# Substitutions in a minibinder against an anti-sigma factor antagonist

The target is an anti-sigma factor antagonist from *Amycolatopsis*: MREREEAVAERTSGVLVVEVRGELDIATVLRWTTLIEAAICELPEPHLLVLDLASLEFLSAHGAGGLLEAMKCCRDRGIAGCLIVTPGSVADRVVRLTGLADRVRVFPNRLTAIAACQPEEVRWLPA

The starting design is a 91-residue minibinder: PKEDPEKLAKELFEVIVEDQKRFKEPNLEPILLGAKSLVKMFSEEYKTKEERKKFMKMVNVFARLTYEKFLDAFEKEGITFEEFLEFILEN

The site on the target has a mostly nonpolar middle, including A61, A64, G65, L68, L97 and T98. To one side, loops present I26, F58 and the acidic E23 and D25, while R93 and R103 add positive charge elsewhere. The binder meets this surface with its first two helices.

All structures and outcomes here come from computation, with no affinity ever measured. Each mutant is compared with the template, the best binder design up to that point.

## L12V

What does L to V at position 12 do? Predicted binding is weaker. On helix 1, L12 only grazes the target's L97 and T98, and the mutant cannot be placed reliably, so the contacts leave the loss unexplained.

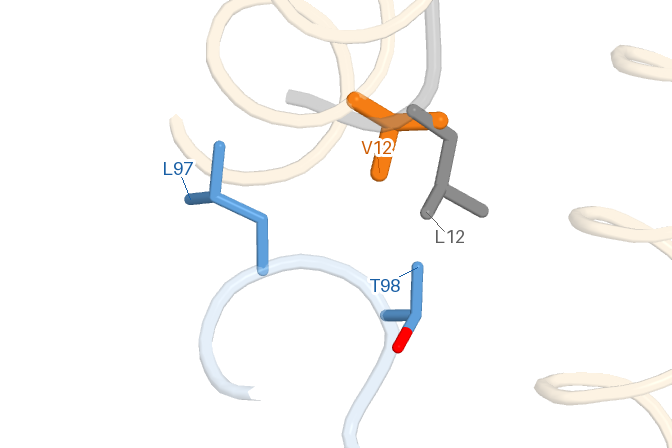
L to V at position 12 near target L97 and T98, with the old side chain gray, the new one orange and target residues blue. These views use one predicted model apiece and draw its polar contacts as dashes; the text goes by what most predictions agree on, which may be fewer bonds.

## F42R and M56I

How about F to R at position 42 with M to I at position 56? The pair is predicted to weaken binding greatly. F42, on helix 2, rests against target T98, while M56, on helix 3, has no lasting target contact. The mutant's binding geometry is uncertain, and either substitution could be responsible.

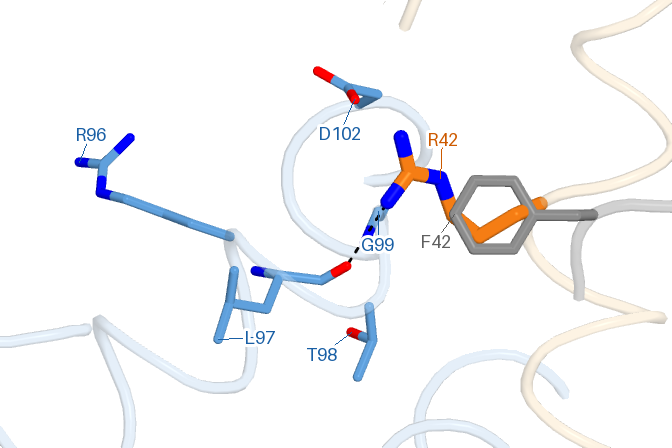
F to R at position 42, near target L97, T98 and G99.

## R22H and M41T

What follows from R to H at position 22 and M to T at position 41? Predicted affinity is far lower. R22 on helix 1 forms salt bridges with target E23 and D25, and M41 on helix 2 nestles among target A64, G65, L68, T98 and L100. Shorter replacements may not reach these partners, though no dependable pose confirms it.

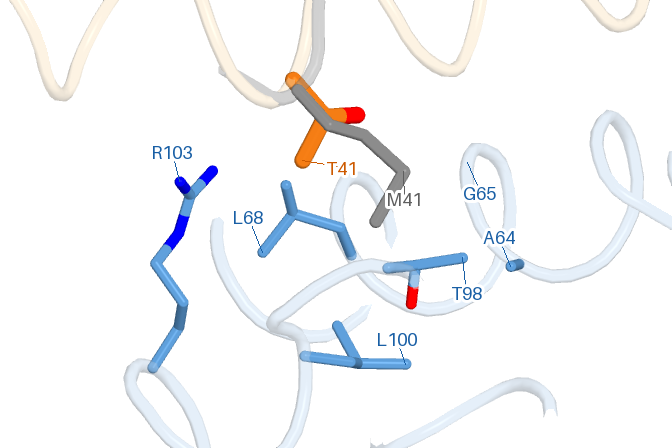
M to T at position 41, overlaid on the template's pose near target A64, L68 and T98.

## D19Y and R22M

And D to Y at position 19 with R to M at position 22? This is expected to hurt badly. D19, on helix 1, touches target F58 and S60 and hydrogen-bonds to the backbone of target A61. The mutant's placement is unclear, but tyrosine may crowd that spot, and methionine cannot form R22's salt bridges.

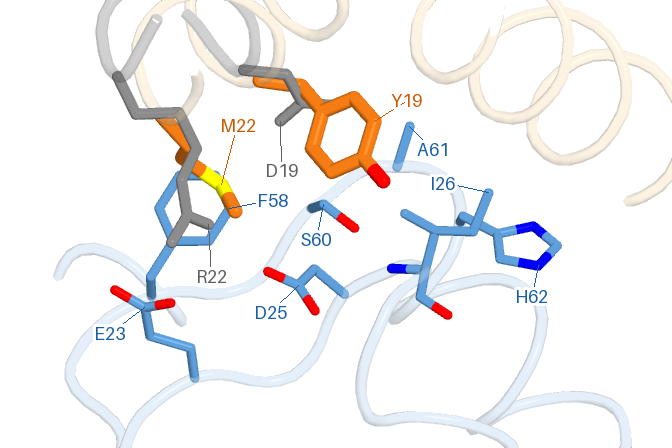
D to Y at position 19 and R to M at position 22, overlaid on the template's pose near target E23, D25, F58 and A61.

## L12Y and K40Y

What happens with L to Y at position 12 and K to Y at position 40? Predicted binding is weaker. Both original residues make only marginal contact, K40 with target E69. Without a trustworthy model of the mutant complex, the cause stays open.

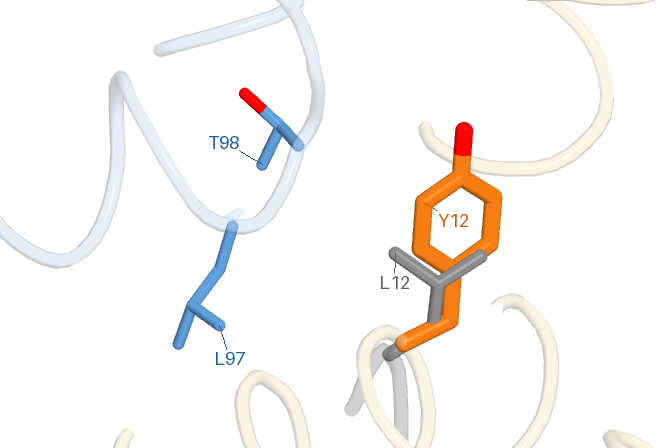
L to Y at position 12, beside target L97 and T98.

## D19E and E45L

How do D to E at position 19 and E to L at position 45 fare? They are predicted to strengthen binding, and this mutant becomes the template. E19 stays against target F58 and S60 but loses the backbone hydrogen bond. L45, on helix 2, still touches target R103, whose salt bridge passes to binder E44.

Meanwhile, E44 approaches the like-charged target E69, and binder R22 loses its bridge to target D25. These mixed changes do not clearly explain the gain, and neither substitution can be credited alone.

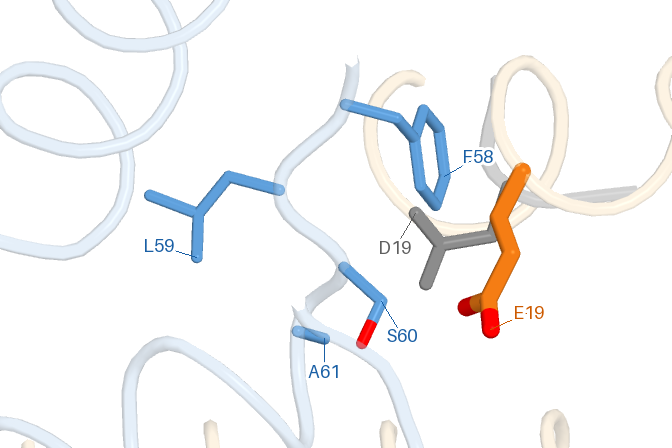
D to E at position 19, beside target F58, S60 and A61.

## R22V and M41Y

What about R to V at position 22 with M to Y at position 41? Predicted affinity is much lower. Valine cannot keep R22's salt bridge with target E23, and tyrosine may be too bulky for M41's place against target L68, T98 and L100. Both are inferences, since the mutant settles into no reliable pose.

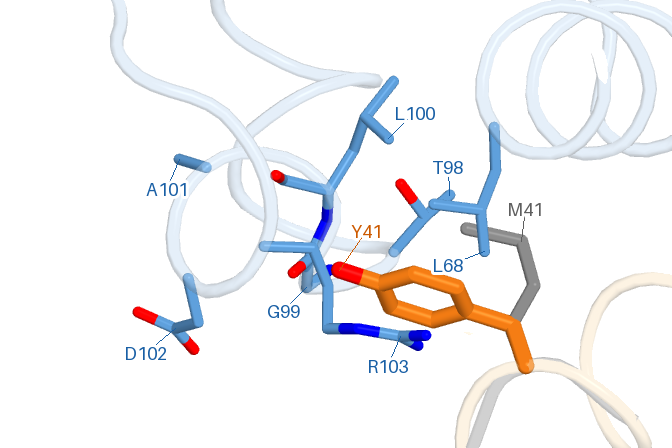
M to Y at position 41, overlaid on the template's pose near target L68, T98 and L100.

## F42R

What does F to R at position 42 do by itself? Predicted binding is much stronger, and the substitution is carried forward. F42 lies against target T98 and G99. Arginine keeps the T98 contact and hydrogen-bonds to the backbone of target L97, which a phenyl ring cannot do. Binder L12 also replaces V15 against L97, and binder L45 reaches target D102.

The earlier loss with R42 may therefore reflect its partner substitution at position 56, or the different template.

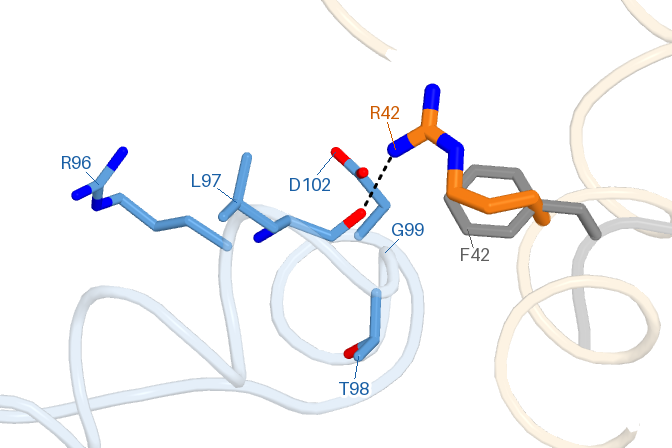
F to R at position 42, with target L97, T98 and D102.

## R42V

And R to V at position 42? It is predicted to weaken binding sharply. Valine still touches target T98 but loses the bond to the L97 backbone, suggesting that this spot favors a long hydrogen-bond donor over nonpolar contact alone. Binder L38 and L45 also lose their contacts with target T98 and D102, respectively.

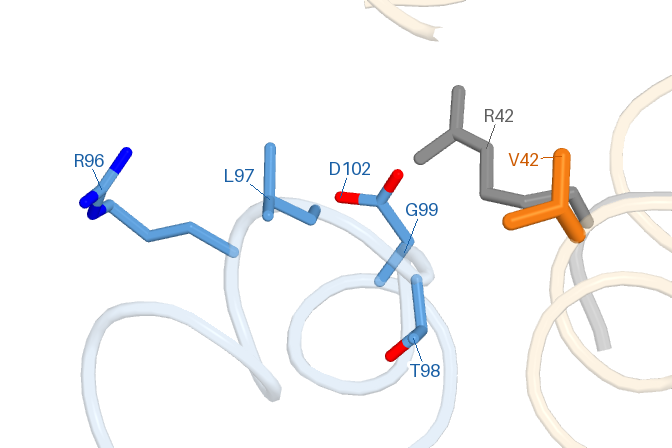
R to V at position 42, with target L97, T98 and D102.

## L38I

Does L to I at position 38 matter? It is expected to help, and it joins the template. On helix 2, leucine touches target A61 and T98, whereas isoleucine touches only A61. Binder E44 also loses its salt bridges to target K72 and R103. Isoleucine's different branching may fit better, but the contacts do not account for the gain.

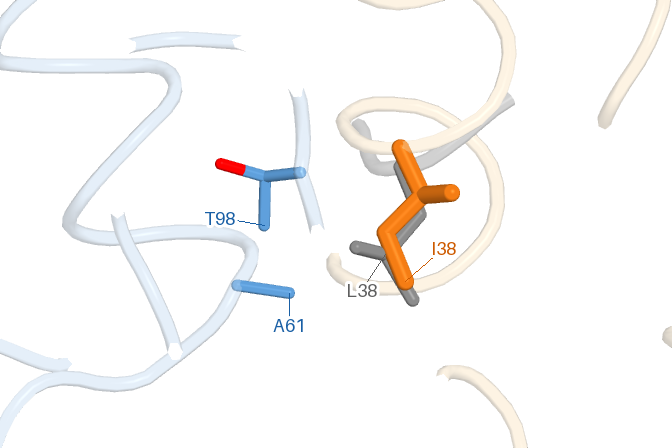
L to I at position 38, near target A61 and T98.

## L33D and M41Q

What comes of L to D at position 33 with M to Q at position 41? Predicted binding is far weaker. On helix 2, D33 keeps leucine's contact with target I26 but not H62. Q41 hydrogen-bonds to the backbone of target A61 while giving up target A64, L68 and T98. Polar groups are probably costly to bury here, although the two effects cannot be separated.

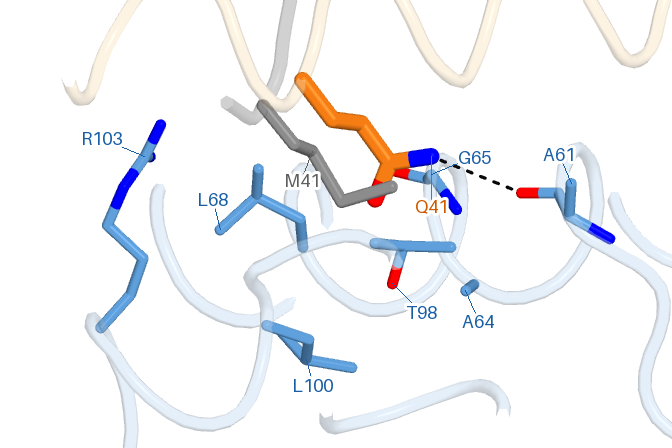
M to Q at position 41, among target A61, A64, G65 and L68.

## S37H

How does S to H at position 37 turn out? Predicted affinity is lower. On helix 2, histidine retains serine's hydrogen bond to target H62 and adds packing against target H62 and G65. However, binder M41 loses its backbone hydrogen bond to target R103, so the larger ring may nudge the helix out of place.

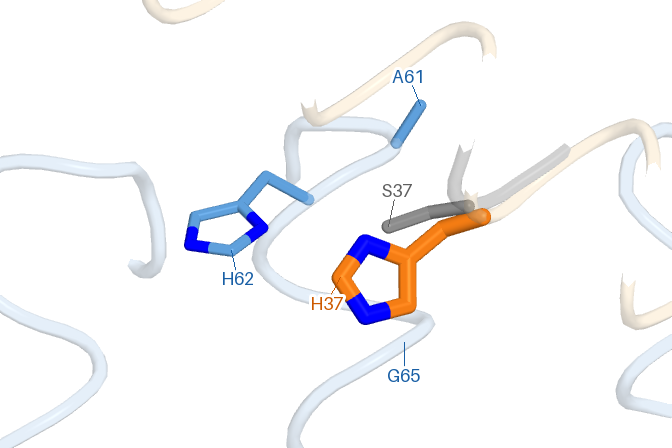
S to H at position 37, beside target H62 and G65.

## E29G

What is the effect of E to G at position 29? It is expected to hurt. Glutamate leans on target I26, which glycine hardly reaches. Losing that contact, and perhaps making helix 2 more flexible, could explain the result.

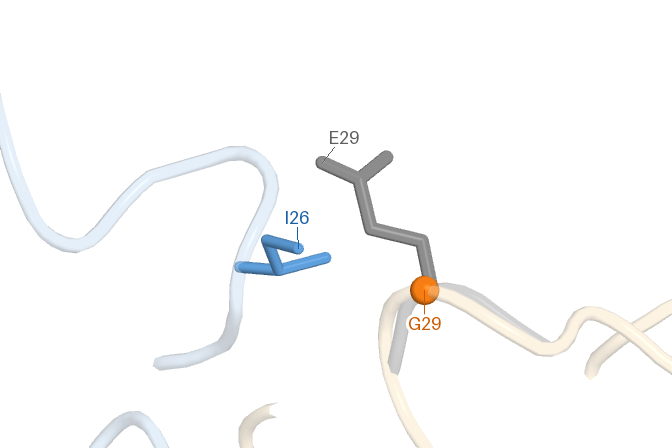
E to G at position 29, beside target I26.

## E44K

What about a charge reversal, E to K at position 44? Predicted binding is about the same, so the template keeps E44. Both side chains lie against target R103, and E44 has no salt bridge in this template, which may be why its charge matters little.

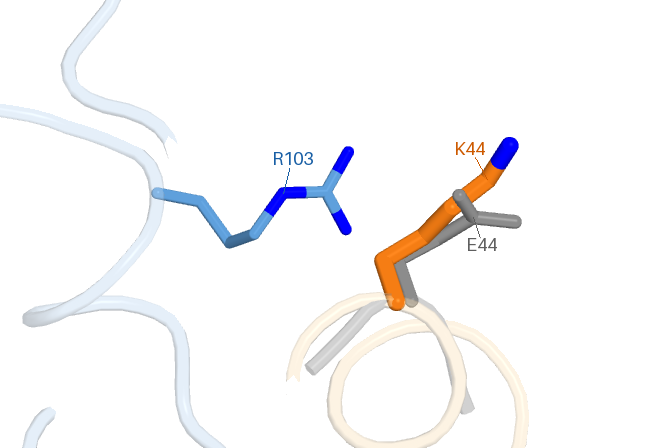
E to K at position 44, beside target R103.

## G34Q and M41H

How do G to Q at position 34 and M to H at position 41 fare? Together they are predicted to weaken binding greatly. Where glycine only brushes target A61 and H62, Q34 packs against both and hydrogen-bonds to the A61 backbone. H41 bonds to target E69 but loses target A64, T98 and R103. Binder S37 also loses its bond to target H62, and binder R42 its contact with target T98. The new interactions seem to displace a better fit.

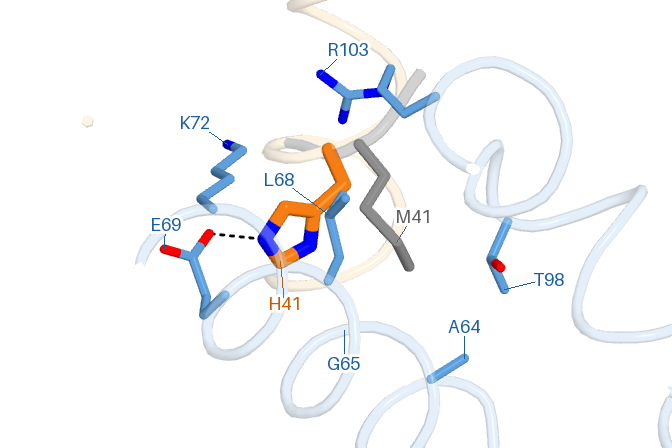
M to H at position 41, among target G65, L68, E69 and T98.

## E11Q

Does E to Q at position 11 matter? Predicted affinity is essentially unchanged, and E11 stays. These similarly shaped side chains both reach from helix 1 to target L97, a contact that apparently needs no charge.

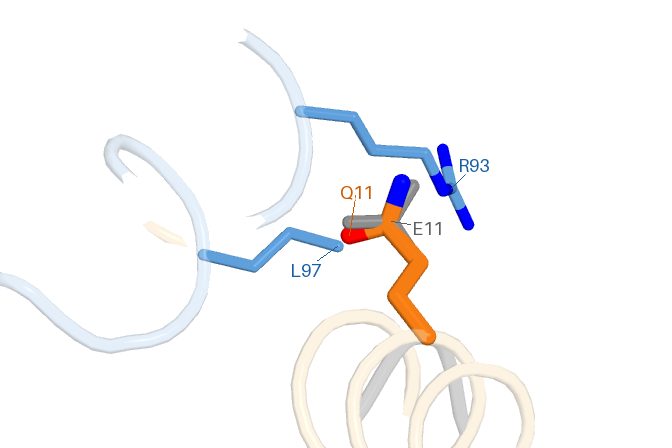
E to Q at position 11, near target R93 and L97.

## L12V on the current template

What does L to V at position 12 do in this setting? Predicted binding holds about level, and the template keeps L12. Both residues touch target L97. Binder V15 and I38 gain packing, perhaps offsetting the lost salt bridge between binder E14 and target R93. The same substitution is predicted to hurt the starting design, so its effect appears to depend on context.

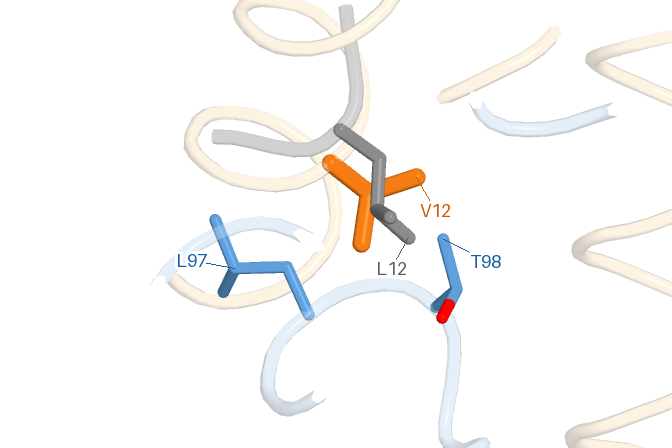
L to V at position 12, beside target L97 and T98.

## What this target wants from a binder

The best design has much stronger predicted binding than the start. It carries D to E at position 19, L to I at position 38, F to R at position 42 and E to L at position 45: PKEDPEKLAKELFEVIVEEQKRFKEPNLEPILLGAKSIVKMRSELYKTKEERKKFMKMVNVFARLTYEKFLDAFEKEGITFEEFLEFILEN

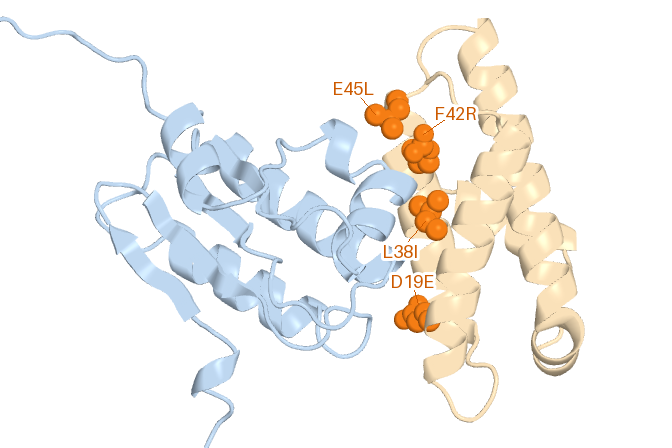
The final complex, with the target pale blue, the binder pale orange and side chains that differ from the start as orange spheres.

On binder helix 2, the predictions favor arginine at 42 to reach the target's L97 backbone, isoleucine at 38 against target A61, a small hydrogen-bonding serine at 37 beside target H62, and a side chain at 29 long enough to meet target I26.

They also appear to favor flexible, nonpolar methionine at 41, leucine at 33, arginine at 22 facing target E23, and glutamate at 19 together with leucine at 45. The evidence for these comes only from paired substitutions. Binder positions 11 and 44 tolerate the charge changes tried, and position 12 accepts valine in the best design.

The predictions argue against valine or phenylalanine at 42, histidine at 37 and glycine at 29. They also discourage trading central nonpolar packing for new polar contacts: every mutant that replaces M41 has far lower predicted affinity, even when it gains hydrogen bonds.